A nanobody against methylaspartate mutase, one side chain at a time

A protein surface that mixes charged and oily groups poses an awkward problem. Covering the oily groups is favorable, but it can also strip water from their polar neighbors, which then need new partners. The site considered here, on bacterial methylaspartate mutase, is such a surface, with glutamate, arginine and histidine lying among alanine, valine and leucine. All structures and outcomes described below were computed, and none was verified by experiment.

Target sequence: MHRRTVILGVAASDSHAVANQLIAHTLRARGFQVVNLGTCTTVEEFAAAHRGHPDAEAVLIGSLNGHAYEDLRDLPAARARGLLGCPVIVGGNLSVGSHKQSADIERLYALGVHRVLGDAADLPAVLDELAARTSAGAA

Starting nanobody sequence: QLQLVESGGGLVQAGGSMRLSCAASGTIISYQLGWHRQAPGKQRELVAKILYDVAQYDDSVKGRFTISRDNTKNTVYLQMNSLKVEDTAVYYCAAFDLIGGGEDYWGQGTQVTVSS

Co-folded model of the target and the binder:
Amino acid sequence: MHRRTVILGVAASDSHAVANQLIAHTLRARGFQVVNLGTCTTVEEFAAAHRGHPDAEAVLIGSLNGHAYEDLRDLPAARARGLLGCPVIVGGNLSVGSHKQSADIERLYALGVHRVLGDAADLPAVLDELAARTSAGAA
Amino acid sequence: QLQLVESGGGLVQAGGSMRLSCAASGTIISYQLGWHRQAPGKQRELVAKILYDVAQYDDSVKGRFTISRDNTKNTVYLQMNSLKVEDTAVYYCAAFDLIGGGEDYWGQGTQVTVSS
Repeated sequence: MHRRTVILGVAASDSHAVANQLIAHTLRARGFQVVNLGTCTTVEEFAAAHRGHPDAEAVLIGSLNGHAYEDLRDLPAARARGLLGCPVIVGGNLSVGSHKQSADIERLYALGVHRVLGDAADLPAVLDELAARTSAGAA
Repeated sequence: QLQLVESGGGLVQAGGSMRLSCAASGTIISYQLGWHRQAPGKQRELVAKILYDVAQYDDSVKGRFTISRDNTKNTVYLQMNSLKVEDTAVYYCAAFDLIGGGEDYWGQGTQVTVSS
């Protein structure tokens, strides 16, 4: 039986546990296997989890404290080494002032983040979109 | 239900070494594993944790303590070197289920006493 697997955690400087548990619960209720690393998760830990679950279709990273760029600074090096080959999706509170919000999003994409979500409710649809592109051979 | 049983604690002189073991009743491969400690009158604190092959340590024990795991024996270890009187505490083994919804399992603890 083939289950859809995702790796979930909250970025290294962030301890917001309630949102992490709610997202994990929601995805599990939709049939996903969720490898939930919890809060305060480093890029190295995300990479280790991907090695343990190479079939994971995405790594999902929450950041509510505004420090996502600093917490993910090691992401480019990890991806260049092949340690995190699956899509990386970042979500959380990105509603700091319009100038800072735009620059923060650009910096995250520059780190190699595949998608930045402003609303966790969009996550199942984004995961389905990514799965459809993989099945069709398009990306 | 995962059961965790600590062993290896006891009395040791400052500067000495001690190895703690935690035997699990089942497979540990899908868990984040850790050691916590509680000194008299203090809150329980994280000492070390291991997520797959990635270990992290409290600053007070870095360079002196090493966490490791043997998944074939379902056992987690804490090697403690250069022990100090302030390392005196009850040490608890803990497991966090990565797949099954985050339930924590705890051992009953083992006493470590470091004498000067």

Residues are numbered sequentially along each chain, without an antibody numbering scheme. The edits fell in the nanobody's binding loops, CDR1, CDR2 and CDR3. Each variant was made from, and compared with, the best design so far, called the template. The first template was the starting nanobody, which could not be placed on the target with confidence.

For the L51E variant, the predicted interface with the target was worse. The edit replaced a hydrophobic leucine in CDR2 with a negatively charged glutamate. Burying a carboxylate without a partner is generally costly, but neither design had a reliable placement, so that explanation could not be checked.

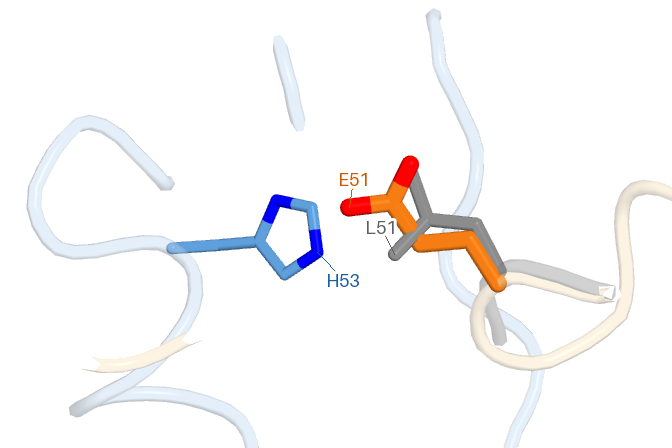
L51E near target His53, with the old binder laid onto the new pose and, as in all close-ups, the old side chain gray, the new one orange and target residues blue. Throughout, dashed lines are the polar contacts of just the one model drawn; a bond that most other predictions lack is treated as absent in the text.

Next came L98V, and the computed verdict was a loss. Valine kept this CDR3 position hydrophobic, but it is shorter than leucine and branches closer to the backbone. With the binding geometry uncertain before and after, no particular contact could be blamed.

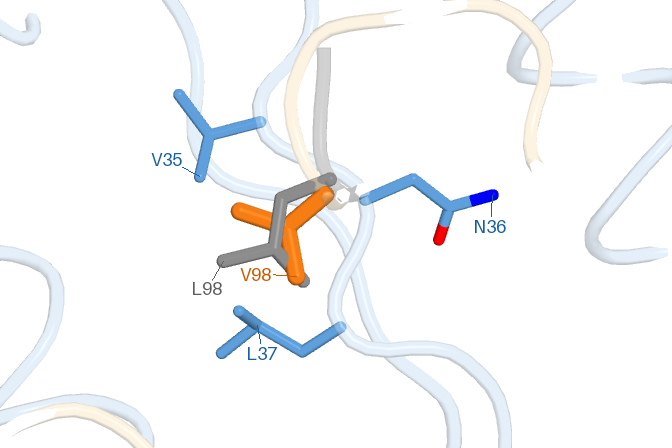
L98V, shown with target Val35, Asn36 and Leu37.

When the binder underwent D53W, its complex was predicted to form less readily. This CDR2 edit removed a negative charge and introduced a bulky indole ring. Either change might have mattered, and the models were too uncertain to separate them.

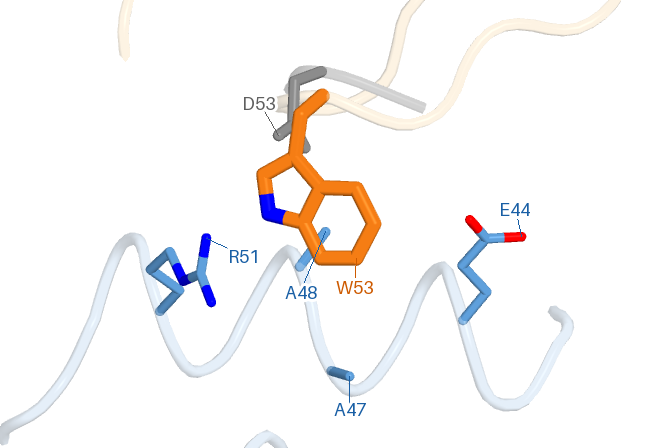
D53W, shown with target Glu44, Ala47, Ala48 and Arg51.

The L98N variant was modelled as a weaker binder than the template. Asparagine is close to leucine in size but ends in a polar amide. Taken with the valine result, this suggested that binder position 98 benefited from both reach and hydrophobicity, although there were no dependable contacts to confirm it.

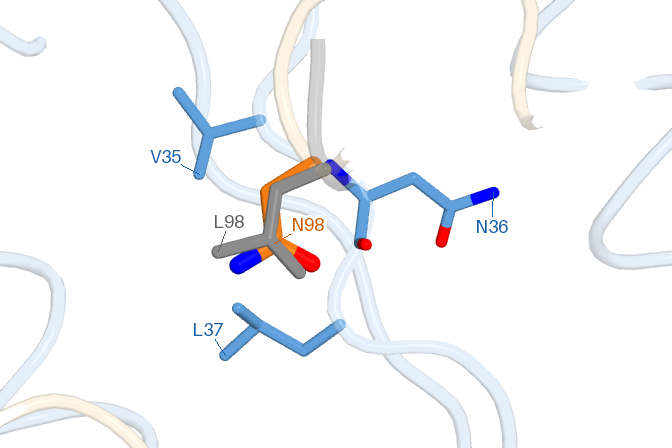
L98N, shown with target Val35, Asn36 and Leu37.

In the L51F variant, predicted recognition of the target was poorer. Phenylalanine preserved the oily character of this CDR2 position while exchanging a branched chain for a larger, flat ring. The placement remained unsettled, but hydrophobicity alone appeared insufficient here.

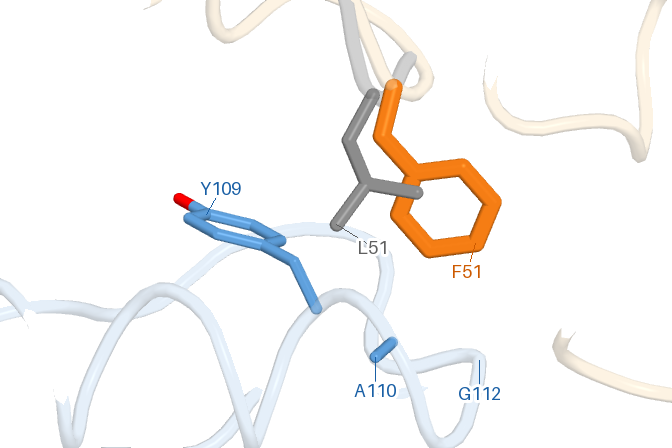
L51F near target Tyr109, Ala110 and Gly112, with the old binder laid onto the new pose.

With Y52R, the binder was expected to bind less tightly. An aromatic side chain in CDR2 gave way to a flexible, positively charged one. Neither version docked convincingly, which left the structural cause unknown.

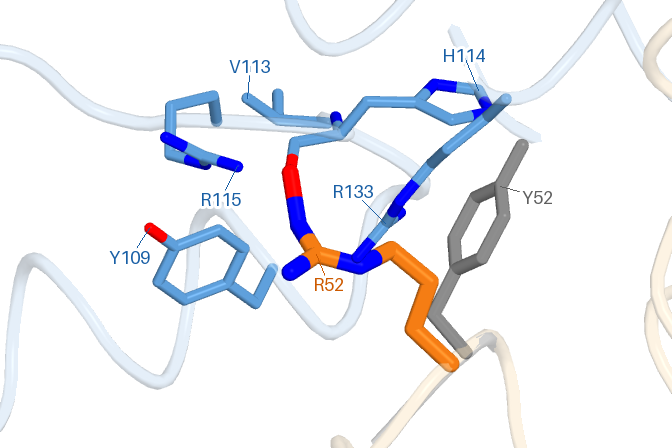
Y52R near target Tyr109, Val113, His114, Arg115 and Arg133, with the old binder laid onto the new pose.

For the L98W variant, the modelled interface was worse. Tryptophan offered CDR3 much more nonpolar surface, but a large, rigid ring helps only where there is room for it. No trustworthy arrangement emerged to show whether fit was the difficulty.

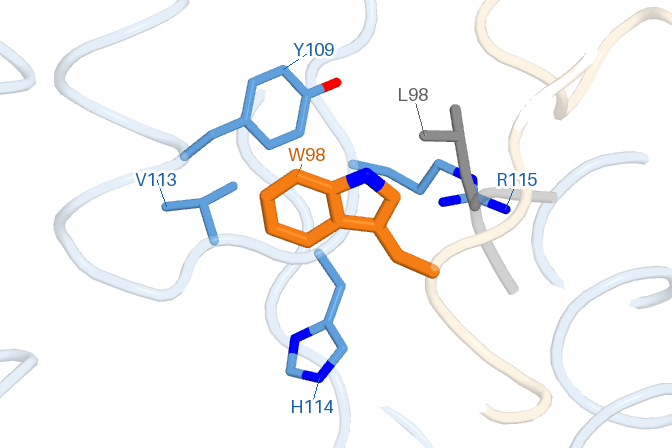
L98W near target Tyr109, Val113, His114 and Arg115, with the old binder laid onto the new pose.

The computed verdict on L51P was a loss. Proline restricts the backbone and removes its amide hydrogen, so it may have altered the shape of CDR2. That inference rested on general chemistry, since the binder's position was still unresolved.

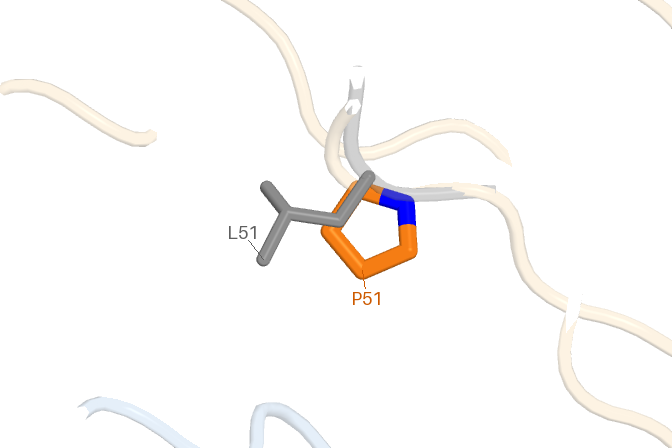
L51P, with the old binder laid onto the new pose and no target residue close enough to be drawn.

After Y52F, the complex was predicted to form less readily. The edit kept the aromatic ring in CDR2 and removed only its hydroxyl group. The hydroxyl therefore seemed useful, though the uncertain models could not say how.

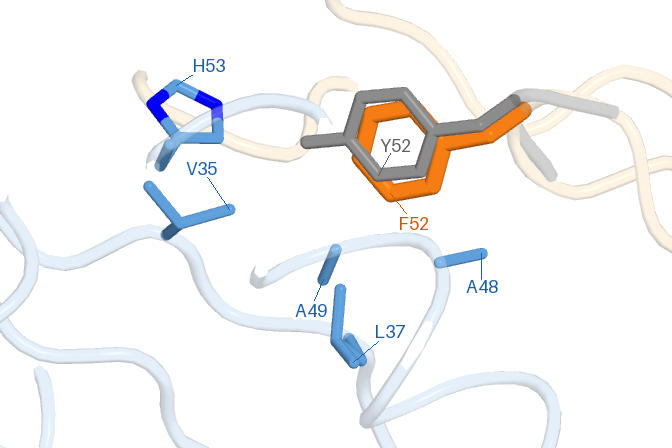
Y52F, shown with target Val35, Leu37, Ala48, Ala49 and His53.

The S30D variant was predicted to be a far stronger binder than the template. With serine at this CDR1 position, the nanobody had lacked a reliable placement. With aspartate it had one, in which binder Asp30 formed a hydrogen bond to His53 in a target loop. Aspartate reaches farther than serine, and its carboxylate is a good acceptor for a histidine ring NH, so this bond plausibly helped to fix the binder's orientation. S30D was carried forward in the new template, whose contacts could now be compared before and after an edit.

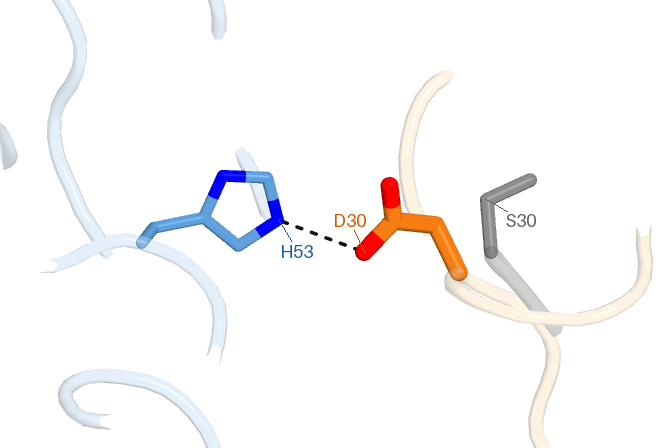
S30D, shown with target His53.

In the D53M variant, computed recognition of the target was poorer. Binder Asp53, in CDR2, had formed a salt bridge with Arg51 on a target helix. Methionine lay against that arginine and target Ala48, but offered no opposing charge. The nonpolar contact apparently did not repay the lost salt bridge. The earlier tryptophan edit had removed the same charge and was consistent with this reading. The template kept its aspartate.

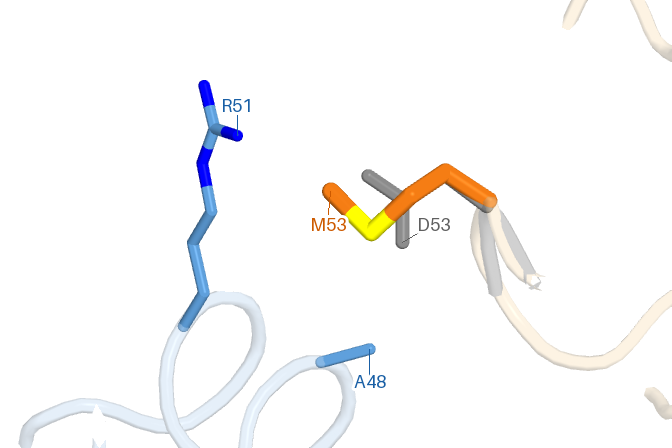
D53M, shown with target Ala48 and Arg51.

With I99L, the binder was expected to bind more tightly. In CDR3, Ile99 had rested against target Gln33 while its backbone hydrogen-bonded to target Arg28. Leu99 preserved both interactions and also reached Val35 on the target strand. The two side chains are isomers, but leucine branches one carbon farther from the backbone, which probably put its bulk where the strand could meet it. I99L joined S30D in the template.

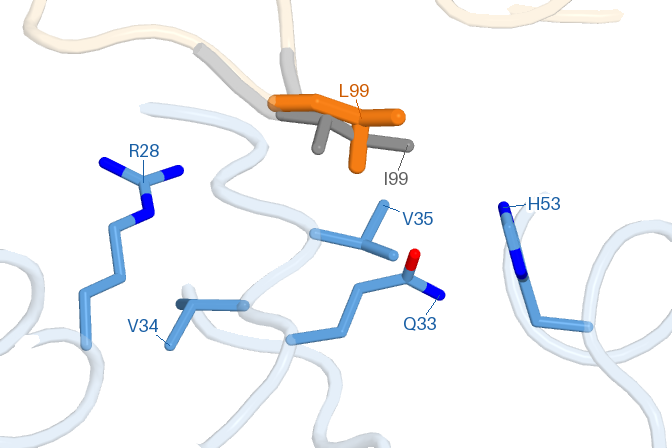
I99L, shown with target Arg28, Gln33, Val34, Val35 and His53.

For the Y52V variant, the predicted interface was far worse. Binder Tyr52 had covered Ala48 and Ala49 on the target helix, whereas valine reached only Ala48. Alanines leave a low, nonpolar patch on a helix, well suited to a broad ring, and valine was probably too short to span it. Ring coverage was unlikely to be the whole story, however. Phenylalanine, like arginine, had fallen short in the starting design, and the contacts did not explain the preference for tyrosine's hydroxyl.

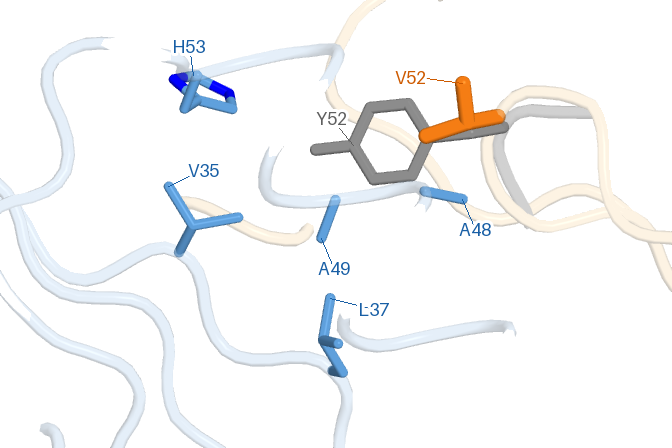
Y52V, shown with target Val35, Leu37, Ala48, Ala49 and His53.

For D30L, the computed verdict was a large loss. Leucine could not reproduce the hydrogen bond from binder Asp30 to target His53 and only grazed that residue. Contacts changed elsewhere too. Binder Lys49 gained a salt bridge with target Glu45 and a hydrogen bond to the backbone of target Cys40, and binder Phe96 settled against target Gly38. Meanwhile, the backbone of binder Leu99 lost its hydrogen bond to target Arg28. Since both serine and leucine fared far worse than aspartate, the CDR1 carboxylate probably helped to seat the whole interface in a way that the new contacts could not replace.

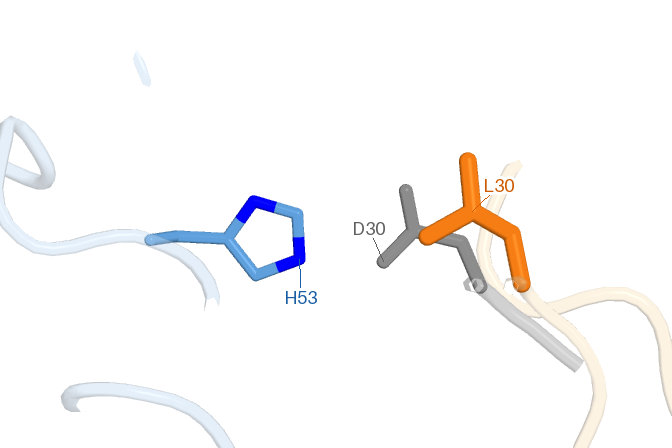
D30L, shown with target His53.

When the binder underwent L51R, its complex was predicted to form far less readily. Binder Leu51 had nestled against target Leu37 and Glu45. Arginine instead formed a salt bridge with Glu45 and hydrogen bonds to target Thr41 and to the backbone of target Leu37, Thr39 and Cys40. Binder Tyr52 also gained contact with target Val35.

Such a network looks attractive, but polar groups must give up bonds to water before they can bond to each other. That cost, together with the loss of leucine's nonpolar fit, may have outweighed the new interactions. Glutamate, phenylalanine and proline had also ranked below leucine, suggesting that this position favored a medium-sized aliphatic side chain on an unconstrained backbone.

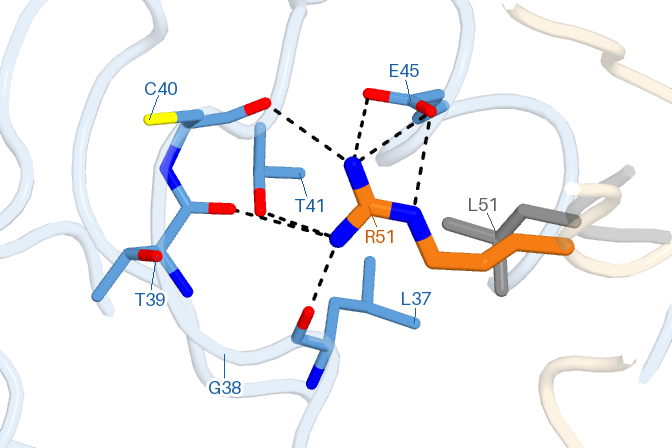
L51R, shown with target Leu37, Gly38, Thr39, Cys40, Thr41 and Glu45.

The G100L variant was modelled as a weaker binder than the template. The backbone of Gly100, in CDR3, had hydrogen-bonded to target Arg28. Leucine lost that bond and made only glancing contact with the arginine. Glycine can adopt backbone angles that are unfavorable for other residues, so its likely role was to let the loop turn its main chain toward the target.

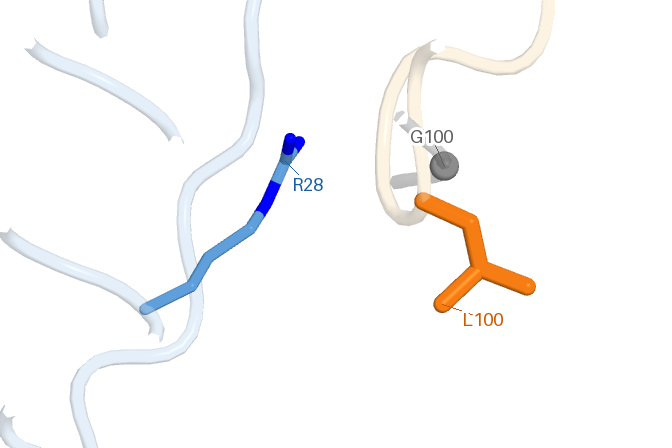
G100L, shown with target Arg28.

The best design overall was S30D+I99L. It ranked far above the starting nanobody in the predictions, and its interface was modelled with moderate confidence.

Final nanobody sequence: QLQLVESGGGLVQAGGSMRLSCAASGTIIDYQLGWHRQAPGKQRELVAKILYDVAQYDDSVKGRFTISRDNTKNTVYLQMNSLKVEDTAVYYCAAFDLLGGGEDYWGQGTQVTVSS

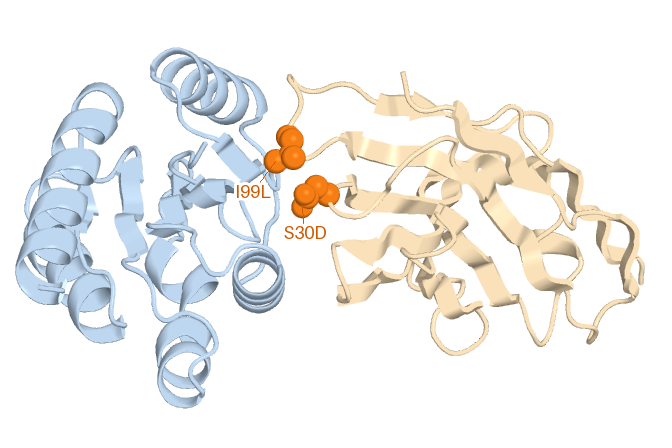
The whole final complex, with the target pale blue, the binder pale orange and the side chains changed by S30D+I99L as orange spheres.

Taken together, the predictions favored a binder that engaged this target with all three loops. In CDR1, they favored aspartate at position 30 as a hydrogen-bond partner for target His53. In CDR2, they favored leucine at 51 against target Leu37 and Glu45, tyrosine at 52 across target Ala48 and Ala49, and a negatively charged aspartate at 53 opposite target Arg51. Binder Val54 also lay against target Glu44 and Glu45, and binder Gln56 hydrogen-bonded to Glu45, although neither position was varied.

In CDR3, the predictions favored leucines at 98 and 99, followed by glycine at 100. Binder Leu98 met target Val35 and Leu37 and made a backbone-to-backbone hydrogen bond with target Asn36, while binder Leu99 covered target Gln33 and Val35. The main chain of this whole stretch hydrogen-bonded to target Arg28.

The changes to avoid, on these predictions, were replacing the binder's aspartates at 30 and 53 with hydrophobic residues, trimming or charging its Tyr52, altering the size or polarity of its Leu51 or Leu98, and adding bulk at its Gly100. Side chains that matched the local shape and charge were favored, even over alternatives that offered more contacts.